# Nanobody variants against Oceanospirillales YfcL

Target, the YfcL protein from Oceanospirillales (possibly one domain of it): MQPPAYNKRAQQLHFTLSEMEQTAPAEQLFALGYLIPQIELVAEHADIPDDADFDQVFETWLSQVFNEDDLSQEDRDEIHSVWHQARLATPR

Starting nanobody (VHH): QVQLVETGGGSVQAGDSLTLSCAASERISNFFYMGWYRQVPGKEREPVAALNIGSGITNYADSVEGRFTISRDNAKNTMYLRMSSLKPEDTAVYYCAALVRKSPTRIKVYWGQGTQVTVSS

Modelled complex:
């Protein structure tokens, strides 16, 4: 039984972010604390088609949450910055 | 609604120690992240210390590393910041924050109201 491809991508991104957390500068700690569990929850609990591109699904999900959340613009910017960094460090 | 209440602030002299507490209205063992931040009037809030609840990984701002220690007591639903070798530059309002699961896919941030720490030379 093969897990969906998005699950493997989510696990790779989660691992990358967890590695980044071990040496992260203080200004990234909130964004990492947000992204690490958020990726896991979306991958495990969101209704994702088996062939979906996880990165696109997660970015869409972040945009929707940011419209509903009371996160500051500074927090949102840092979350996006750390997400982008993790994506670059996690080649497809 | 999660509530976070900071206590333990006060006025001390340079070189003194002080321990801040952040009491949560829910079990902190179920949280994802807790952290301490500080703010001086007219400046942006800056991170001080962070704790990943699941992994136990801690991180500190360079300015406090070696002097401050973050810890928790799950039985009391309380996070602590032990501050030693305090400097006047540590004077600020200290806030705790937590990242908490609010639905199967959602995490929200909660902030305390803050506690003042004043360090005199």
């Amino acid at each position: 039984m093969q897990p969906p491809a998005y699950n493997k991508r989510a696990q790779q991104l989660h691992f990358t972010l967890s590695e980044m957390e071990q040496t992260a500068p203080a200004e990234q700690l909130f964004a990492l604390g947000y992204l690490i569990p958020q990726i896991e929850l979306v991958a495990e609990h969101a209704d994702i088609p088996d062939d979906a591109d996880f990165d696109q699904v997660f970015e869409t999900w972040l945009s929707q949450v940011f419209n509903e959340d009371d996160l500051s613009q500074e927090d949102r910017d840092e979350i996006h910055s750390v997400w982008h960094q993790a994506r670059l460090a996690t080649p497809r | 609604q999660v509530q976070l209440v900071e206590t333990g602030g006060g006025s001390v002299q340079a070189g003194d120690s002080l321990t801040l507490s952040c009491a949560a209205s829910e079990r902190i063992s179920n949280f994802f992240y807790m952290g301490w931040y500080r703010q001086v009037p007219g400046k942006e809030r800056e991170p001080v210390a962070a704790l990943n609840i699941g992994s136990g990984i801690t991180n500190y701002a360079d300015s406090v590393e070696g002097r401050f220690t973050i810890s928790r007591d799950n039985a009391k639903n309380t996070m602590y910041l032990r501050m030693s070798s305090l400097k006047p530059e540590d004077t600020a309002v200290y806030y705790c924050a937590a990242l908490v699961r609010k639905s199967p896919t959602r995490i929200k941030v909660y902030w305390g109201q803050g506690t003042q720490v004043t360090v005199s030379s």

The site was largely helical. Its middle was a hydrophobic stretch of the target that included Leu29, Phe30, Gly33, Tyr34, Pro37 and Leu41. Target Glu21 lay near the nanobody's CDR2, while CDR3 reached Gln38, His45, Trp61 and the acidic pair Glu68 and Asp69.

All structures and binding outcomes here were computed, not measured. Numbering is sequential along each chain and follows no antibody scheme. Each variant was built on, and compared with, the working design, meaning the best one up to that point.

## The central helical face and its polar edges

The first variant combined N52K in CDR2 with R101L in CDR3. Asn52 had hydrogen-bonded to target Glu21, and Arg101 had lain against target Leu41 while hydrogen-bonding to His45. Modelled binding dropped sharply, and no reliable complex emerged. Leucine cannot make arginine's side-chain hydrogen bond, and lysine may have been too long for its place, but either change could have been responsible.

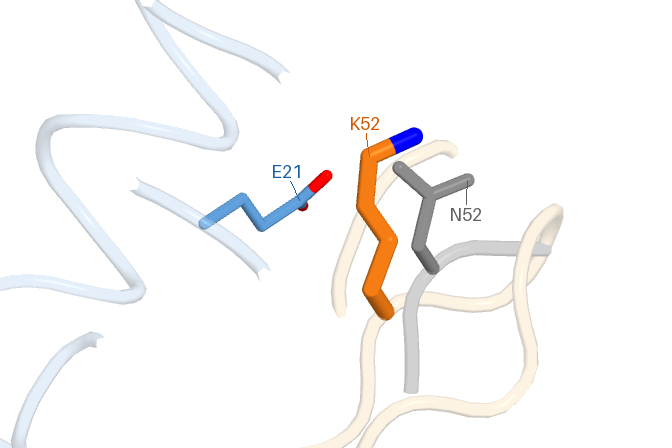
N52K beside Glu21, with the old side chain gray, the new one orange and target residues blue, as in all close-ups. Only one of the repeated predictions is pictured each time, with dashes for its possible hydrogen bonds; only those that persist from model to model count as bonds in the text.

Y33W enlarged a CDR1 residue that had rested on the target's Leu29, Phe30 and Gly33. With it in the sequence, predicted affinity was far lower. The model could not place the nanobody with confidence, perhaps because the bulkier indole did not fit so close to the helix.

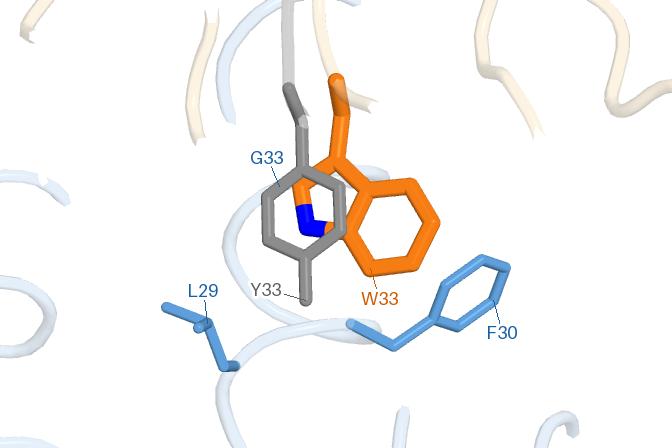
Y33W with target Leu29, Phe30 and Gly33.

F32M replaced the neighbouring CDR1 ring, which had covered target Pro37 and Leu41. Computed target engagement was greatly reduced, with no dependable pose. Methionine is also hydrophobic, so the flat, rigid shape of phenylalanine probably mattered.

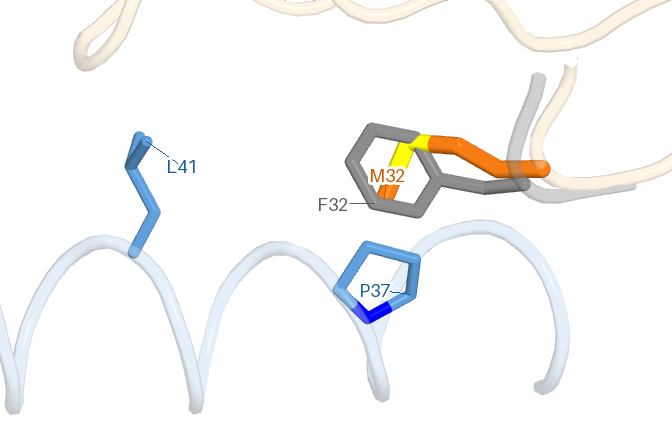
F32M with target Pro37 and Leu41.

N52I and L99F came together. Asn52 had bonded to target Glu21, and Leu99 in CDR3 had sat on target Phe30, Gly33 and Tyr34. Binding held about steady in the model, and neither change was kept. Ile52 traded the hydrogen bond for packing against Glu21 and Leu29, while Phe99 kept the leucine's partners. The bond to Glu21 therefore seemed dispensable in this combination.

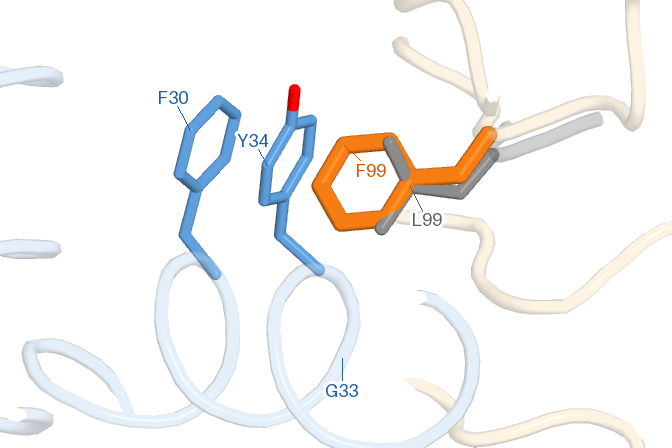
L99F with target Phe30, Gly33 and Tyr34.

A50W and R101I altered a small CDR2 residue touching target Leu29 and the arginine at target Leu41 and His45. Affinity was expected to be much lower, and no convincing complex formed. Tryptophan may have overfilled the alanine's space, or the missing arginine may have been the cause.

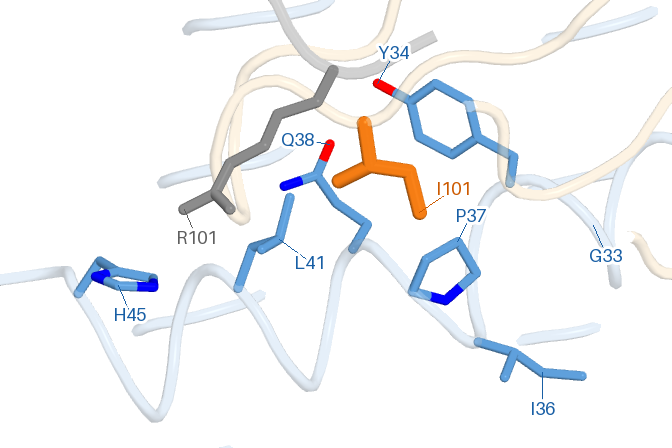
R101I, with the variant laid onto the earlier design's pose, near target Pro37, Gln38, Leu41 and His45.

## The CDR2 rim and the CDR3 loop

The next variant carried I57L and V109S. Ile57 in CDR2 had only grazed target Glu21 and Gln22, while Val109 in CDR3 had packed against target Phe30 and Leu71. Predicted engagement improved, and this became the working design. Leu57 settled against Glu21, and Ser109 kept Phe30 but let go of Leu71. Leucine's shape may have suited the rim, or serine the acidic loop nearby, but the effects were not separated.

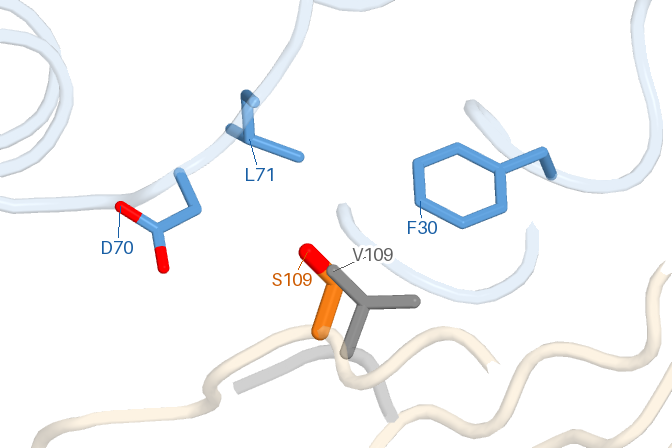
V109S with target Phe30, Asp70 and Leu71.

N52S and R106K were tried as a pair. Asn52 had bonded to target Glu21, and Arg106 had lain on target Trp61 and Val65, forming salt bridges with Glu68 and Asp69. Modelled binding stayed about level, so the working design stood. Ser52 preserved the hydrogen bond, and Lys106 retained Trp61 and Glu68 but not Val65 or Asp69. Keeping the same kind of chemistry at both positions may have been enough.

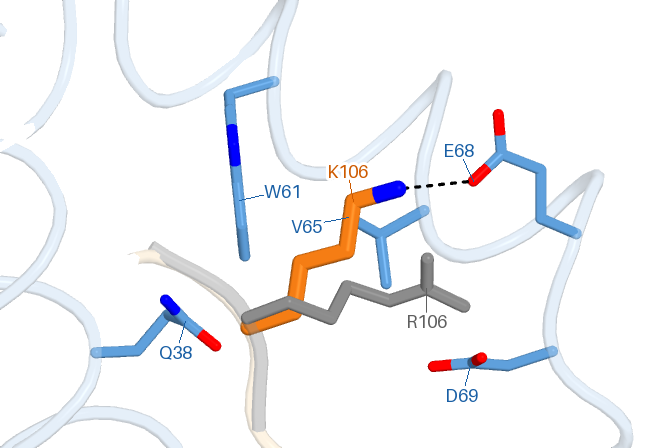
R106K with target Trp61, Val65, Glu68 and Asp69.

L99I and T105V both fell in CDR3. Leu99 had covered target Phe30, Gly33 and Tyr34; Thr105 had touched target His45 and Ala46, its backbone bonding to Gln38. With both changes in place, predicted affinity was higher, and they were carried forward. Ile99 kept the same partners, and Val105 added Trp61. Further along the loop, the nanobody's Lys108 gained a salt bridge to target Asp69, and its Ser109 hydrogen-bonded to the same residue. Exchanging a hydroxyl for a methyl plausibly suited the Trp61 patch, though this variant could not divide the credit.

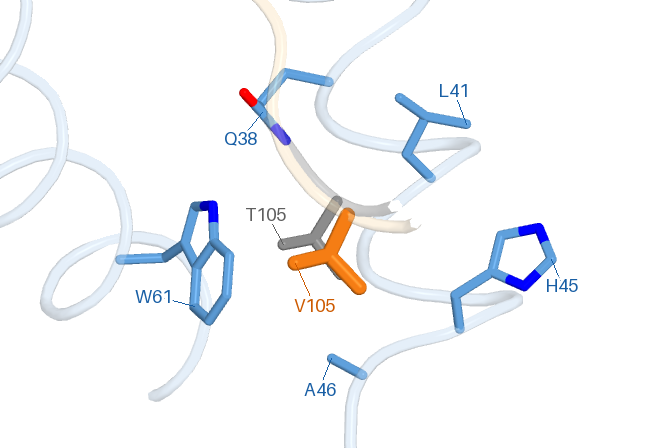
T105V with target Gln38, His45, Ala46 and Trp61.

N59V and R101W replaced a CDR2 contact with target Leu29 and the arginine contacts with target Leu41 and His45. Computed engagement fell far below that of the working design. Val59 added Ala26, and Trp101 lay on Pro37 and Leu41, but the His45 hydrogen bond was gone. The nanobody's Val105 also lost its backbone bond to target Gln38, suggesting that the new packing came at the cost of CDR3's seating.

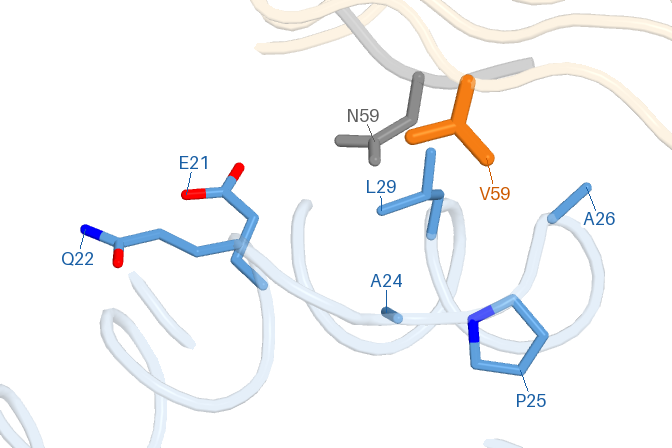
N59V with target Glu21, Ala26 and Leu29.

## CDR1 and CDR3 around the helical face

F32H and Y33D made CDR1 more polar, where Phe32 had covered target Pro37 and Leu41, and Tyr33 had covered target Leu29, Phe30 and Gly33. Binding dropped steeply in the model, which found no trustworthy pose. Together the changes may have left too little hydrophobic surface facing the helix.

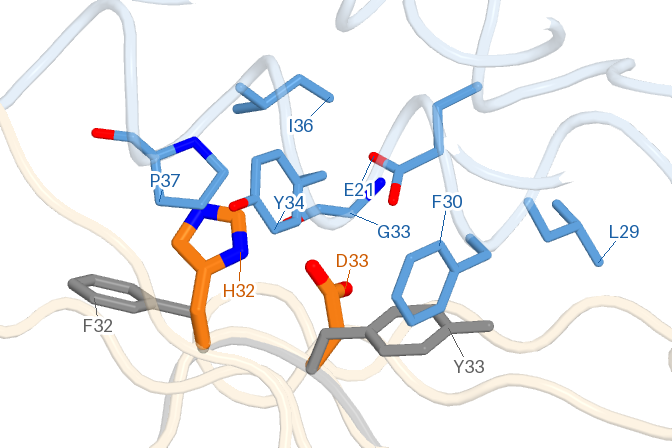
F32H and Y33D, with the variant laid onto the earlier design's pose, near target Leu29, Phe30, Gly33 and Pro37.

R106Y and S109K moved a positive charge along CDR3. Arg106 had touched target Trp61 and paired with Glu68, while Ser109 had touched target Phe30 and bonded to Asp69. Predicted affinity was far lower. Tyr106 packed on Trp61 and Val65 without a salt bridge, and Lys109 paired with Asp75. The nanobody's Arg45 lost its own bridge to target Asp75, and its Lys108 lost Asp69. The new ion pair apparently could not replace the network it disturbed.

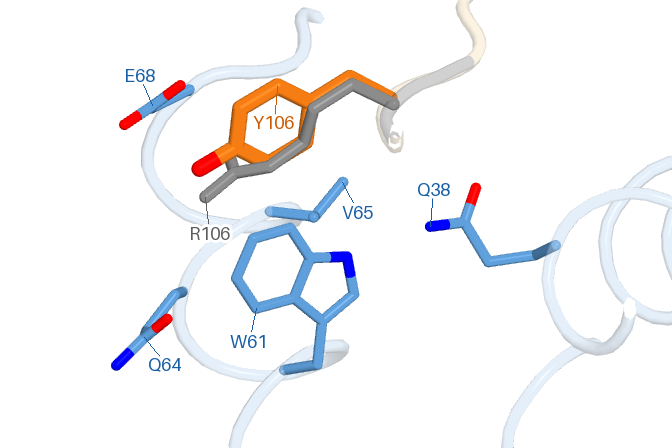
R106Y with target Trp61, Val65 and Glu68.

F32Y and V105I each enlarged a side chain slightly. Phe32 had lain on target Pro37 and Leu41, and Val105 on target His45, Ala46 and Trp61, with a backbone bond to Gln38. Modelled engagement was greatly reduced. Tyr32 kept only Pro37, Ile105 made just glancing contacts, and both positions 105 and 107 of the nanobody lost their backbone bonds to Gln38. Isoleucine may have pushed the loop outward, although the tyrosine could also have contributed.

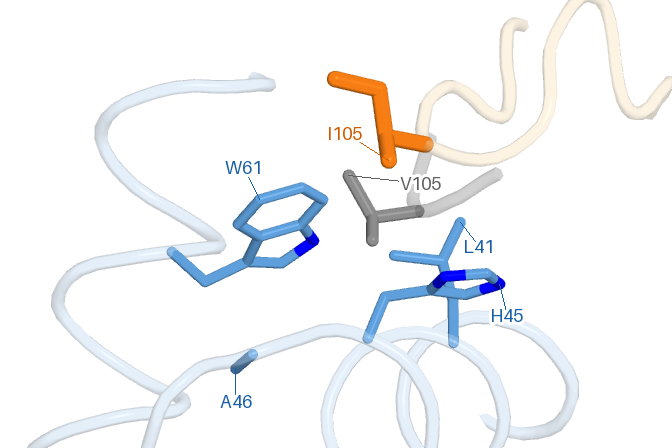
V105I with target Leu41, His45, Ala46 and Trp61.

L57V and P104G trimmed two peripheral residues. Leu57 had rested on target Glu21 and Gln22, and Pro104 had brushed target Leu41 and His45. Predicted binding was essentially unchanged, and the pair was not adopted. Val57 still reached Glu21, and Gly104 remained marginal. The nanobody's Val105 gained target Leu41 and Val42 while its Ile107 lost the Gln38 bond, shifts that may have offset each other.

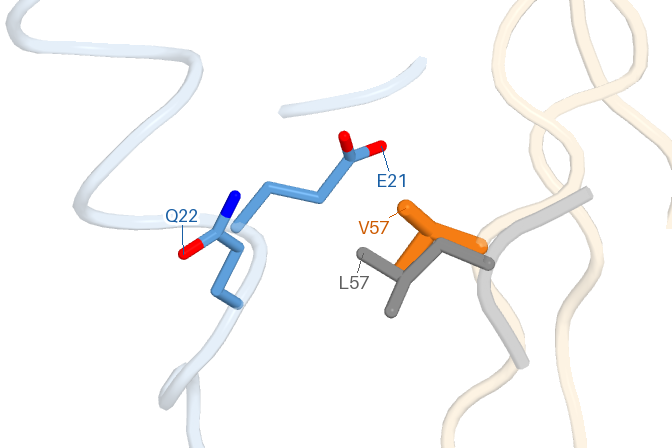
L57V with target Glu21 and Gln22.

L57G and I99Y removed the side chain on target Glu21 and Gln22 and enlarged the one on target Phe30, Gly33 and Tyr34. Expected affinity was much lower. Gly57 made no stable contact, while Tyr99 kept its partners and bonded to the Phe30 backbone. The nanobody's Tyr33 shifted from target Leu29 and Phe30 toward Glu21, and its Lys108 lost Asp69. Either an emptied rim or a crowded centre could have been responsible.

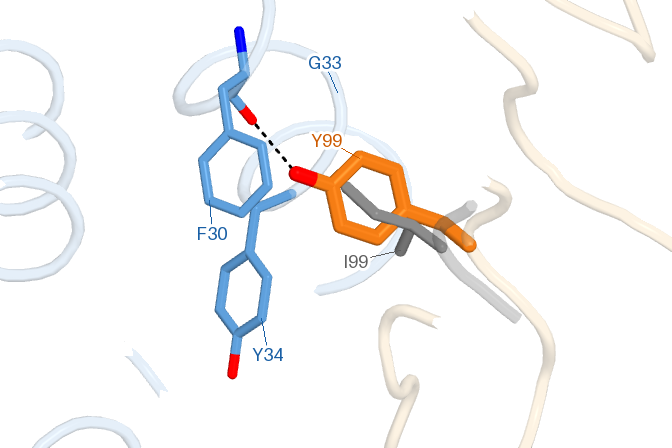
I99Y with target Phe30, Gly33 and Tyr34.

Y33D was then tested alone, removing the ring from target Leu29, Phe30 and Gly33. Computed engagement was comparable to that of the working design, which stayed in place. Asp33 touched only Gly33 and sat near the like charge of Glu21. New hydrogen bonds from the nanobody's Asn59 to the target's Glu21 backbone, and from its Arg106 to target Gln64, may have compensated. The result suggested that the earlier F32H and Y33D loss depended on F32H, alone or in combination.

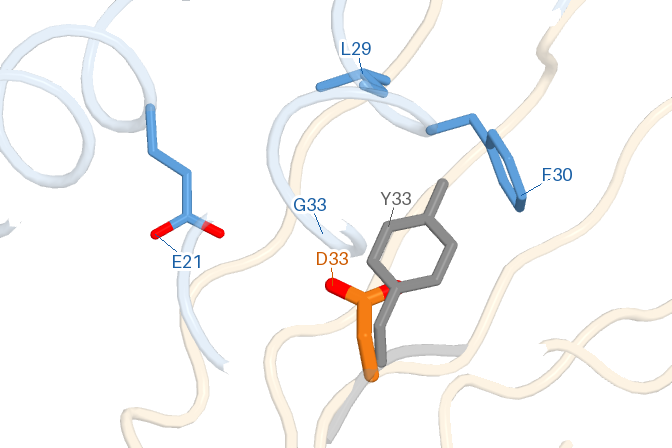
Y33D with target Glu21, Leu29, Phe30 and Gly33.

Y33I and P104S changed that same tyrosine and the proline that skimmed target Leu41 and His45. Modelled binding fell sharply. Ile33 touched only Gly33, and Ser104 packed against His45. Since aspartate had been tolerated with just as little packing at position 33, the contacts did not explain this result.

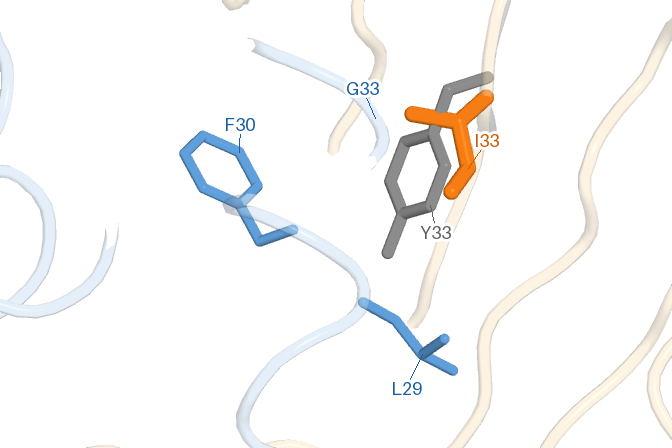
Y33I with target Leu29, Phe30 and Gly33.

## The CDR3 tip near target Trp61

V105T restored the original threonine, where valine had contacted target His45, Ala46 and Trp61 and bonded through its backbone to Gln38. Predicted affinity was lower. Thr105 only brushed Leu41 and Trp61, and the nanobody's Arg101 lost its hold on target Leu41 and His45. Because the two side chains are similar in size, this single change pointed to valine's nonpolar character as what seated the loop.

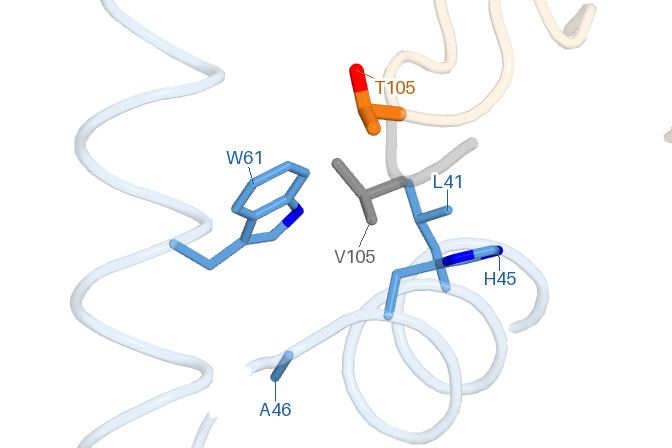
V105T with target Leu41, His45, Ala46 and Trp61.

R106K, this time alone, replaced the arginine that touched target Trp61 and paired with Glu68. Computed engagement improved, and the variant became the working design. Lys106 kept both interactions, added packing against Val65 and Glu68, and hydrogen-bonded to Gln64; the nanobody's Val105 also reached target Val42. The slimmer cation probably fitted better here. Its earlier neutral result had come alongside N52S and before L99I and T105V, so context may have mattered.

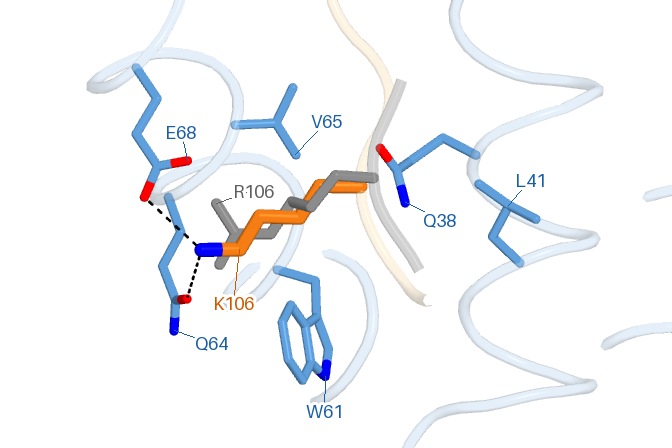
R106K with target Trp61, Gln64, Val65 and Glu68.

Y33E and K106L were combined. Tyr33 now bonded to target Glu21 and touched Gly33, while Lys106 engaged target Trp61, Gln64, Val65 and Glu68. Binding dropped heavily in the model, leaving no credible pose. Glutamate may have been repelled by Glu21, and leucine could not pair with Glu68, but neither effect was isolated.

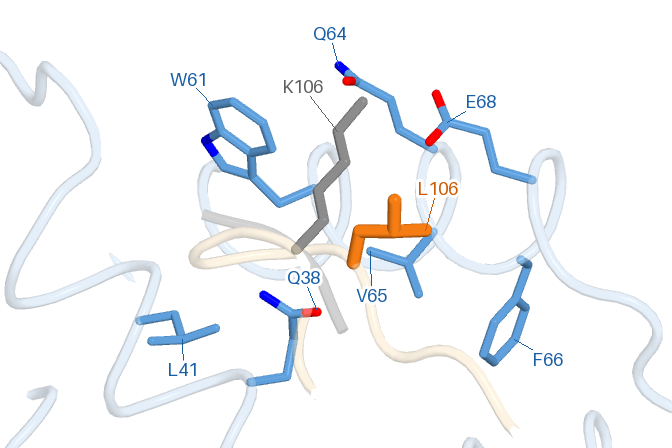
K106L, with the variant laid onto the earlier design's pose, near target Trp61, Gln64, Val65 and Glu68.

## The whole interface

The best design overall carried I57L, L99I, T105V, R106K and V109S. It had a confidently modelled interface and was predicted to bind far better than the starting nanobody.

Final sequence: QVQLVETGGGSVQAGDSLTLSCAASERISNFFYMGWYRQVPGKEREPVAALNIGSGLTNYADSVEGRFTISRDNAKNTMYLRMSSLKPEDTAVYYCAAIVRKSPVKIKSYWGQGTQVTVSS

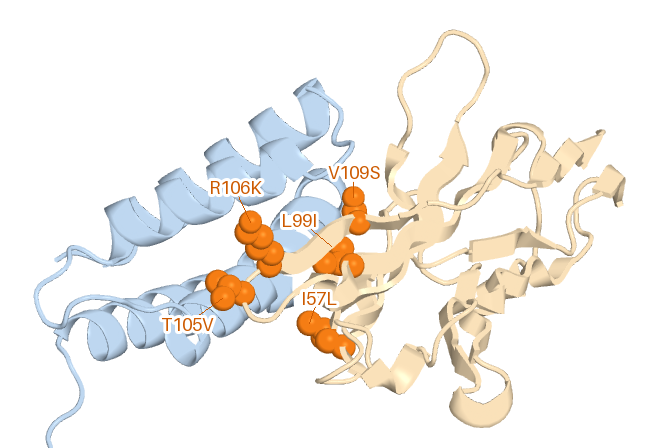
The final complex, with the target pale blue, the nanobody pale orange and side chains that differ from the start shown as orange spheres.

The predictions favored close-fitting hydrophobic side chains on the target's central face: the nanobody's Phe32 on Pro37 and Leu41, Ile99 on Phe30, Gly33 and Tyr34, and Ile107 on Tyr34 and Pro37. At the CDR3 tip they favored a small nonpolar Val105 near target Trp61, with the backbone of positions 105 and 107 bonded to target Gln38.

Around that core, the favored binder offered positive or hydrogen-bonding groups: Arg101 to target His45, Lys106 to Gln64 and Glu68, Lys108 and Ser109 to Asp69, and framework Arg45 to Asp75. Nanobody positions 52 and 57, by target Glu21, appeared more forgiving, and position 33 was erratic, tolerating aspartate but not tryptophan.

The predictions argued against methionine at 32, tryptophan at 33 and threonine at 105. They also disfavored every variant that replaced Arg101, removed the positive charge at 106, or added bulk at 50 or 105, although each of those carried a second change.